The target is the virus tail fiber assembly protein lambda gpK, from Pantoea.

Target sequence: MKNYVFSAKNNAFYPIVLRSDYEKAGTWPEDGIEVEDNVFEQFSGLAPEGMIRIAGNNGLPLWQNSSPSTPEQKIEIARNQKSLLINTAISFINDKQWGGKYSLGRLSEDEIIKYKLWLDYLDKLEAVDFQEGIPDIWPEKPE

Starting binder sequence: SFRYDREAVRRAVEERVPEDKVVGVEVKVLLDDDPDDPTVPVDLIVRAVNGQELIIPMALRRLR

All structures and binding effects here are computational predictions, with no experimental measurement behind them.

The first step pairs L31R with D43S and is predicted to impair binding severely. The binder's loop residue L31 rests against target K24. Arginine there forms a salt bridge with target D21, but also brings a positive charge close to K24. On the second strand, D43 hydrogen-bonds to target Y22, which the shorter serine only grazes. Charge repulsion, the lost bond or both could be responsible.

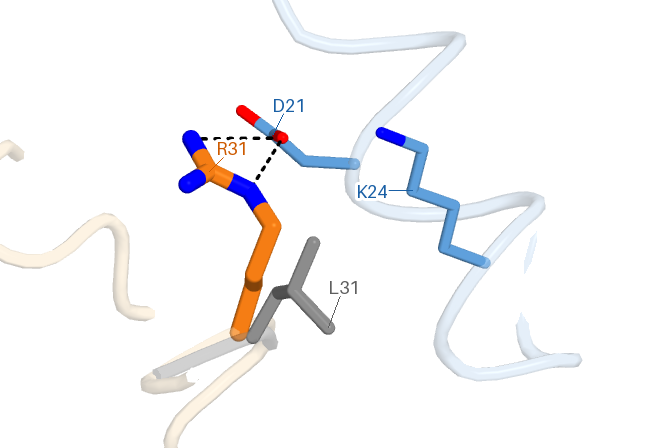
L31R with target D21 and K24, the old binder laid onto the new pose; in close-ups the old side chain is gray, the new one orange and target residues blue. Only one of the repeated predictions is pictured each time, with dashes for its possible hydrogen bonds; a bond that most other predictions lack is treated as absent in the text.

R16M, in the binder's first helix, is predicted to leave binding essentially unchanged. Like arginine, methionine lies against target F40, S44 and G45 and keeps a backbone hydrogen bond with L46. A long side chain seems to serve here without a charge. The starting sequence remains the working design.

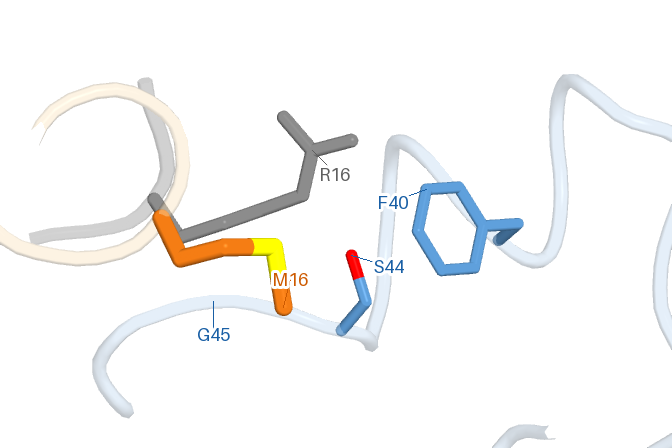
R16M with target F40, S44 and G45.

Together, V49M and Q52A are predicted to diminish binding. In a binder loop, V49 sits against target N80, Q81 and L84 and hydrogen-bonds to N80 through its backbone, whereas methionine only brushes I77 and Q81. On the third strand, alanine gives up the contact Q52 makes with target L46 and its hydrogen bonds to the G45 and A47 backbone. New bonds to target K141 and Q81 elsewhere apparently do not compensate.

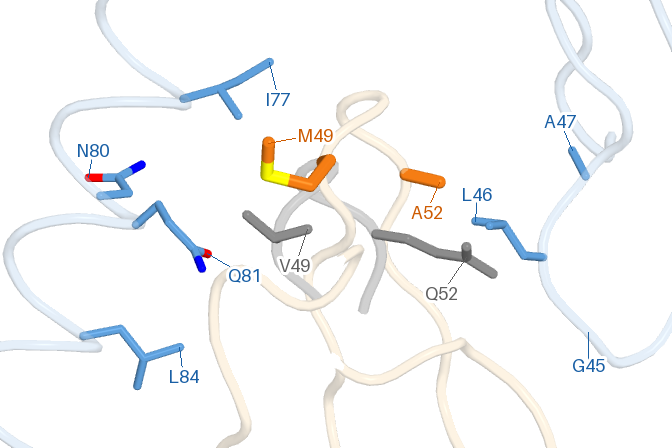
V49M and Q52A with target G45, L46, A47, I77, N80, Q81 and L84.

With V22R, predicted binding holds steady. Valine and arginine alike barely reach target L84 from this binder loop, which may explain why so different a side chain is tolerated.

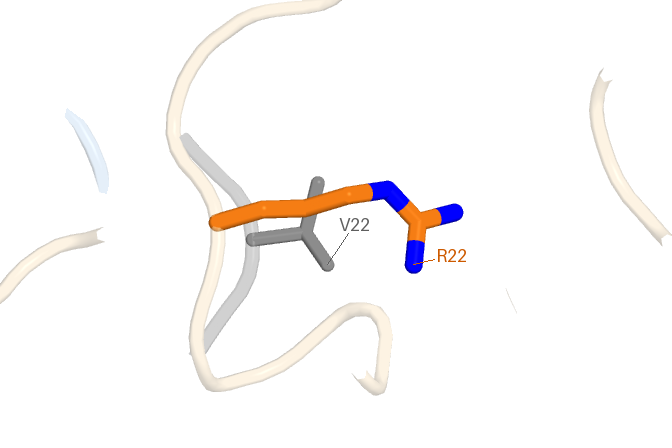
V22R, with no target residue near enough to draw.

Combining D33A and D43A is predicted to impair binding sharply. The swaps remove the carboxylates behind a loop salt bridge to target K24 and the strand's hydrogen bond to target Y22. The variant cannot be placed reliably on the target, and the damage cannot be assigned to either swap.

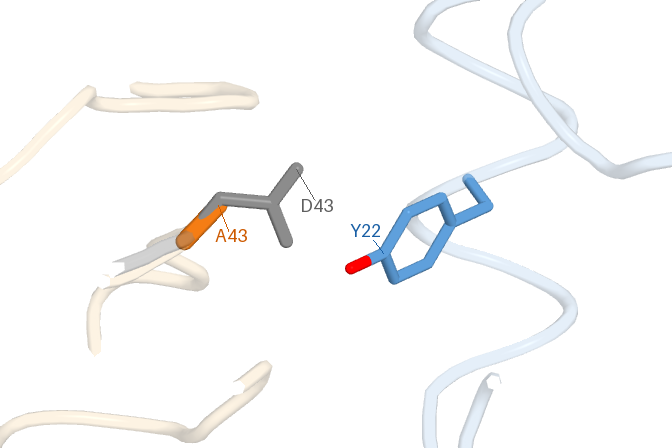
D43A with target Y22, the variant laid onto the earlier design's pose.

I55L, on the binder's third strand, is predicted to improve binding. Isoleucine only skims target A12, while leucine settles against both A12 and Y14. Moving the branch point one carbon outward probably fits this hydrophobic patch better, although binder V49 loses its backbone bond to target N80. L55 joins the working design.

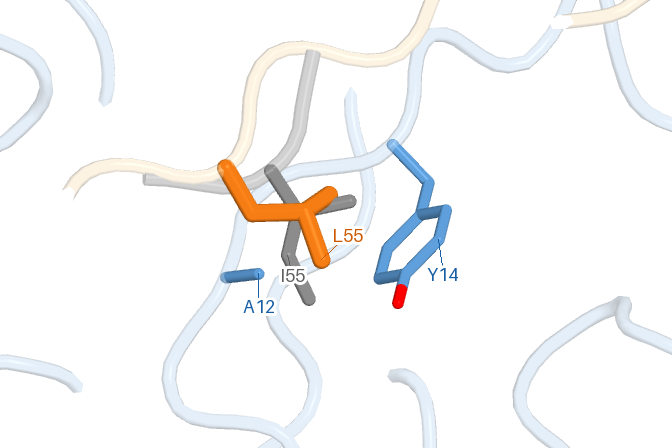
I55L with target A12 and Y14.

The next step, R47V, makes no appreciable difference to predicted binding. R47, on the second strand, forms a salt bridge with target E76 in the starting binder but has no stable partner in the working design. Valine gains contact with target L84, while binder Q52 loses its bond to the target G45 backbone, so gains and losses may cancel.

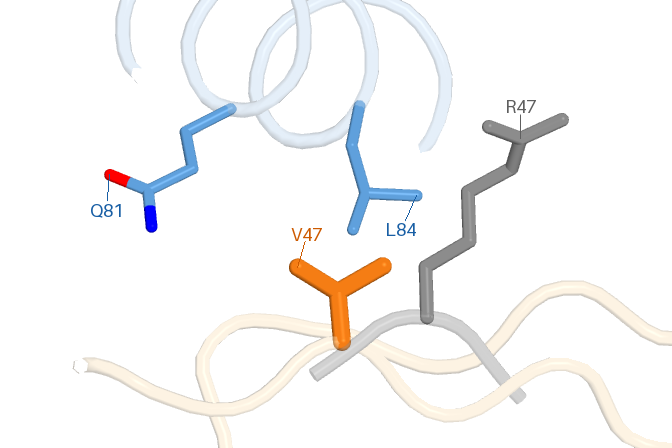
R47V with target Q81 and L84.

Q52E and M58T, both on the third strand, are predicted to boost binding. Glutamate keeps glutamine's contact with target L46 and its hydrogen bond to the A47 backbone, but drops the bond to G45. M58 hardly meets target L18 and Y22, whereas T58 makes a backbone hydrogen bond to Y22. Threonine favors strand conformations and may help position that backbone. Binder R16 also shifts, trading its backbone bond with target L46 for a bond to the F13 backbone. Neither swap can take sole credit, and both enter the working design.

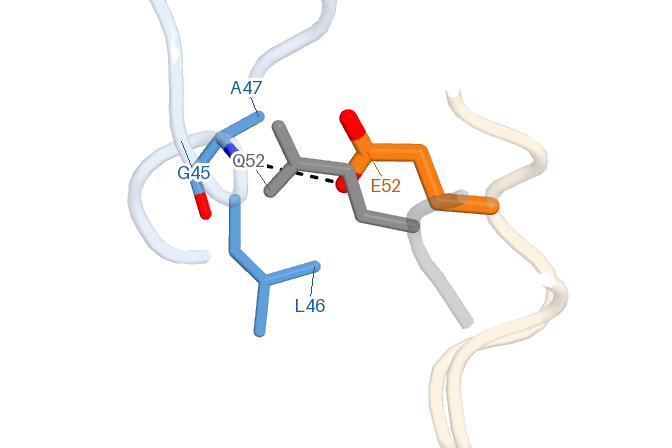
Q52E with target G45, L46 and A47.

For R16Q with G51L, the prediction is little change in binding. In the binder's helix, glutamine loses arginine's bond to the target F13 backbone but keeps contact with F40 and adds S44. On the third strand, G51 scarcely reaches target N80, while leucine lies against Q73, E76 and I77. The added contact brings no evident gain, and neither swap is kept.

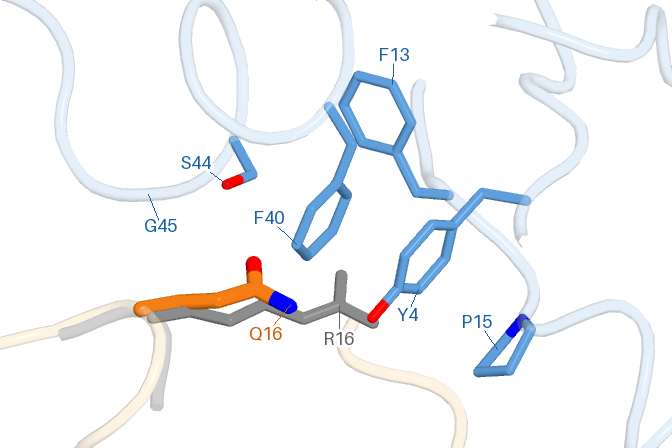
R16Q with target Y4, F13, P15, F40, S44 and G45.

G51L alone is predicted to diminish binding drastically. No dependable bound arrangement emerges to replace glycine's light touch on target N80. Glycine may allow a backbone shape that leucine strains, but any such cost must depend on context, since leucine is tolerated alongside R16Q. The contacts do not explain the difference.

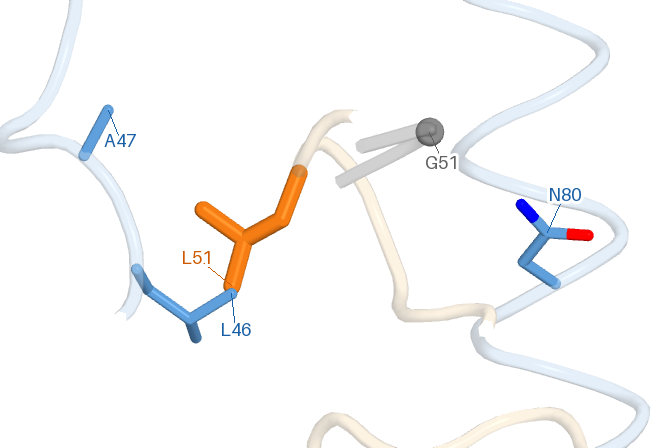
G51L with target L46, A47 and N80, the variant laid onto the earlier design's pose.

L31E is predicted to be roughly neutral for binding. The loop leucine touches target K24 and A25, and glutamate retains only A25, forming no salt bridge with the lysine. Leucine therefore seems dispensable here, and an acid offers no advantage.

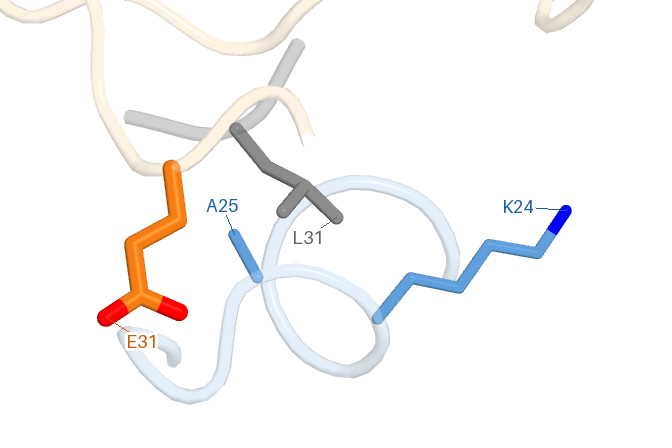
L31E with target K24 and A25.

A steep fall in binding is predicted for D43T with E52W. In the working design, these strand residues hydrogen-bond to target Y22 and the A47 backbone, respectively. Threonine lacks aspartate's charge, and tryptophan may be too bulky beside target L46. With no trustworthy model of this complex, both explanations remain conjecture.

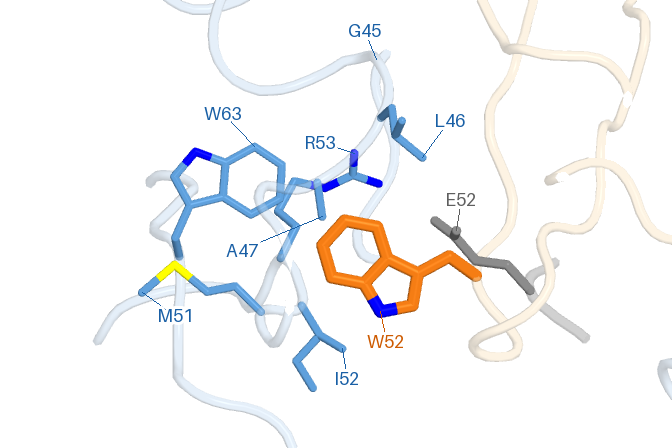
E52W with target G45, L46, A47, M51, I52, R53 and W63.

N50S leaves predicted binding about where it is. This loop asparagine only grazes target L46 and I77, and serine only I77, so there is probably little to lose. Neighboring binder V49 slips off target N80 without an apparent penalty.

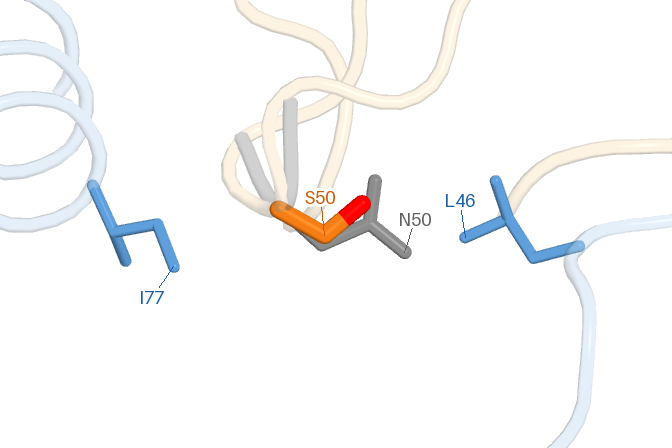
N50S with target L46 and I77.

Introducing V42P and D43Y is predicted to impair binding heavily. Both original residues hydrogen-bond to target Y22 from the second strand, V42 through its backbone. Proline has no amide hydrogen and tends to disrupt strands, while tyrosine replaces a small acid with a large ring. Either could spoil the site, and the variant's position on the target is uncertain.

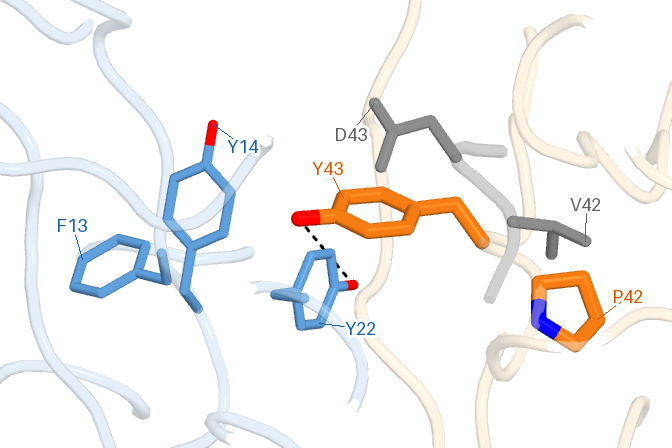
D43Y and V42P with target F13, Y14 and Y22.

E19D with A59V is predicted neither to boost nor to diminish binding appreciably. Neither acid at binder loop position 19 holds a lasting target contact. On the third strand, valine presses against target L18 and D21, which alanine only brushes, but the pair shows no net benefit.

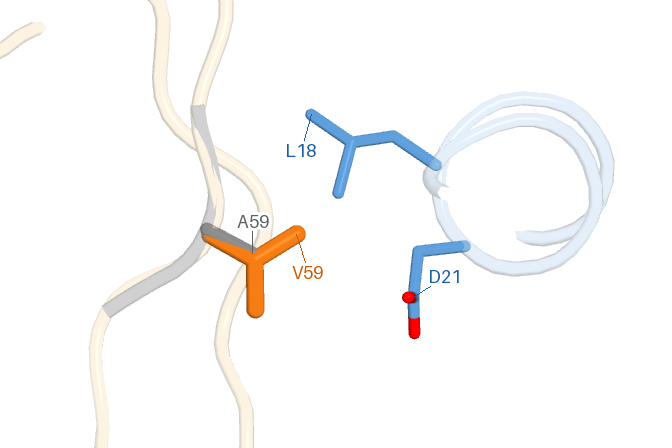
A59V with target L18 and D21.

Predicted binding hardly moves with T39I. Threonine and isoleucine both make only glancing contact with target D21 from the second strand, suggesting that polarity matters little at this edge.

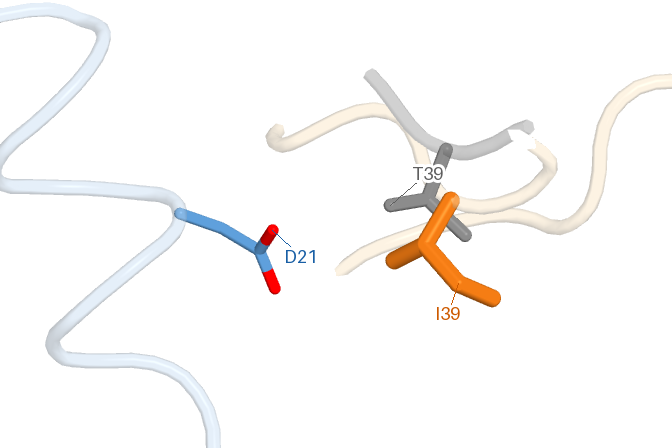
T39I with target D21.

Pairing R16Q with T39I has no clear predicted effect on binding. Glutamine stays on target F40 and exchanges the bond to the F13 backbone for one to the S44 backbone, plausibly an even trade. Binder I39 remains at the fringe of target D21.

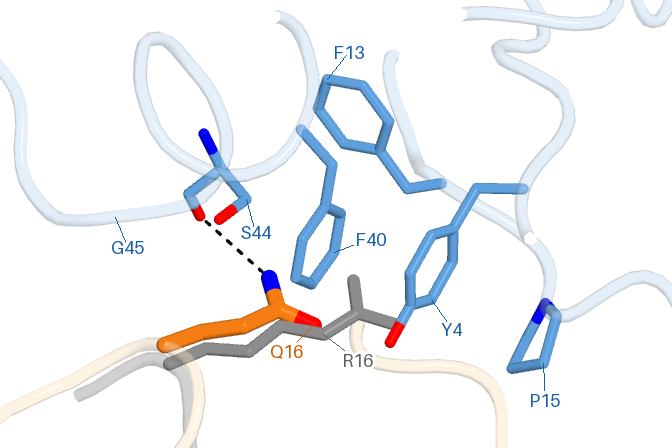
R16Q with target Y4, F13, P15, F40, S44 and G45.

E19I is predicted to leave binding much the same. Neither glutamate nor isoleucine engages the target consistently from this loop, so removing the charge likely costs little. The working design is unchanged.

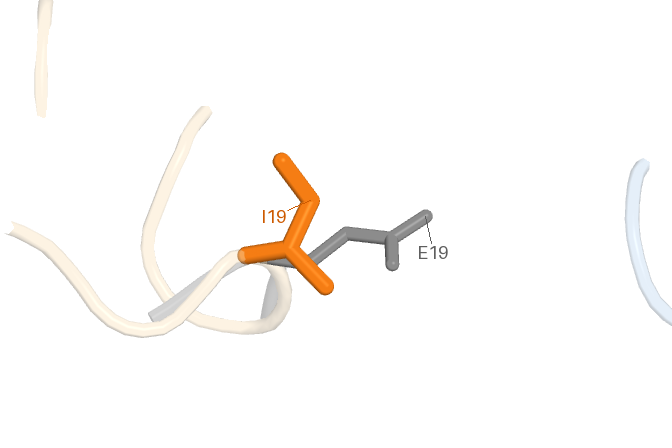
E19I, with no target residue near enough to draw.

The best design overall carries Q52E, I55L and M58T. Its interface is modelled with confidence, and it is predicted to bind far better than the starting binder.

Final sequence: SFRYDREAVRRAVEERVPEDKVVGVEVKVLLDDDPDDPTVPVDLIVRAVNGEELLIPTALRRLR

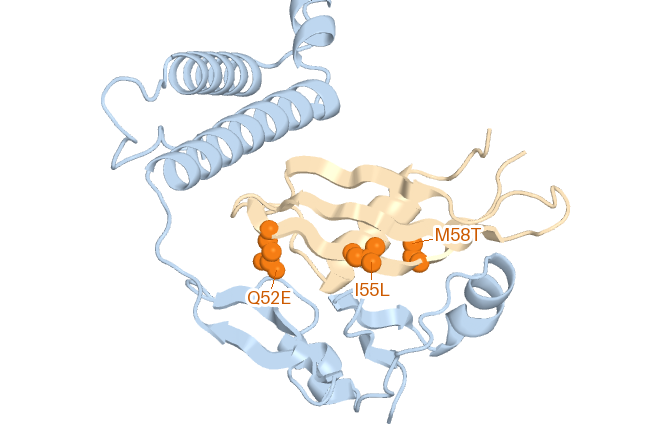
The final complex, with the target pale blue, the binder pale orange and side chains that differ from the start as orange spheres.

The predictions favor a binder that surrounds target Y22, with hydrogen bonds from the D43 side chain and the V42 and T58 backbones, and nonpolar contact from L30, P41 and P57. Aspartate is the safest choice at 43: every replacement accompanies a large predicted loss, though always with a second swap. At binder 55, leucine is preferred to isoleucine against target A12, the only gain traced to a single swap.

Around target L46 and A47, the predictions favor a polar side chain at binder 52 that can reach the backbone, with glutamate paired with T58 faring best. Compact, hydrophobic V49 suits target N80, Q81 and L84. Binder 16 covers target F40 with arginine, methionine or glutamine, while positions 19, 22, 39, 47 and 50 tolerate the swaps tried.

The predictions argue against G51L on its own. With less certainty, because these swaps come in pairs, they also disfavor arginine at binder 31 beside target K24, alanine at 33, proline at 42, methionine at 49, and alanine or tryptophan at 52.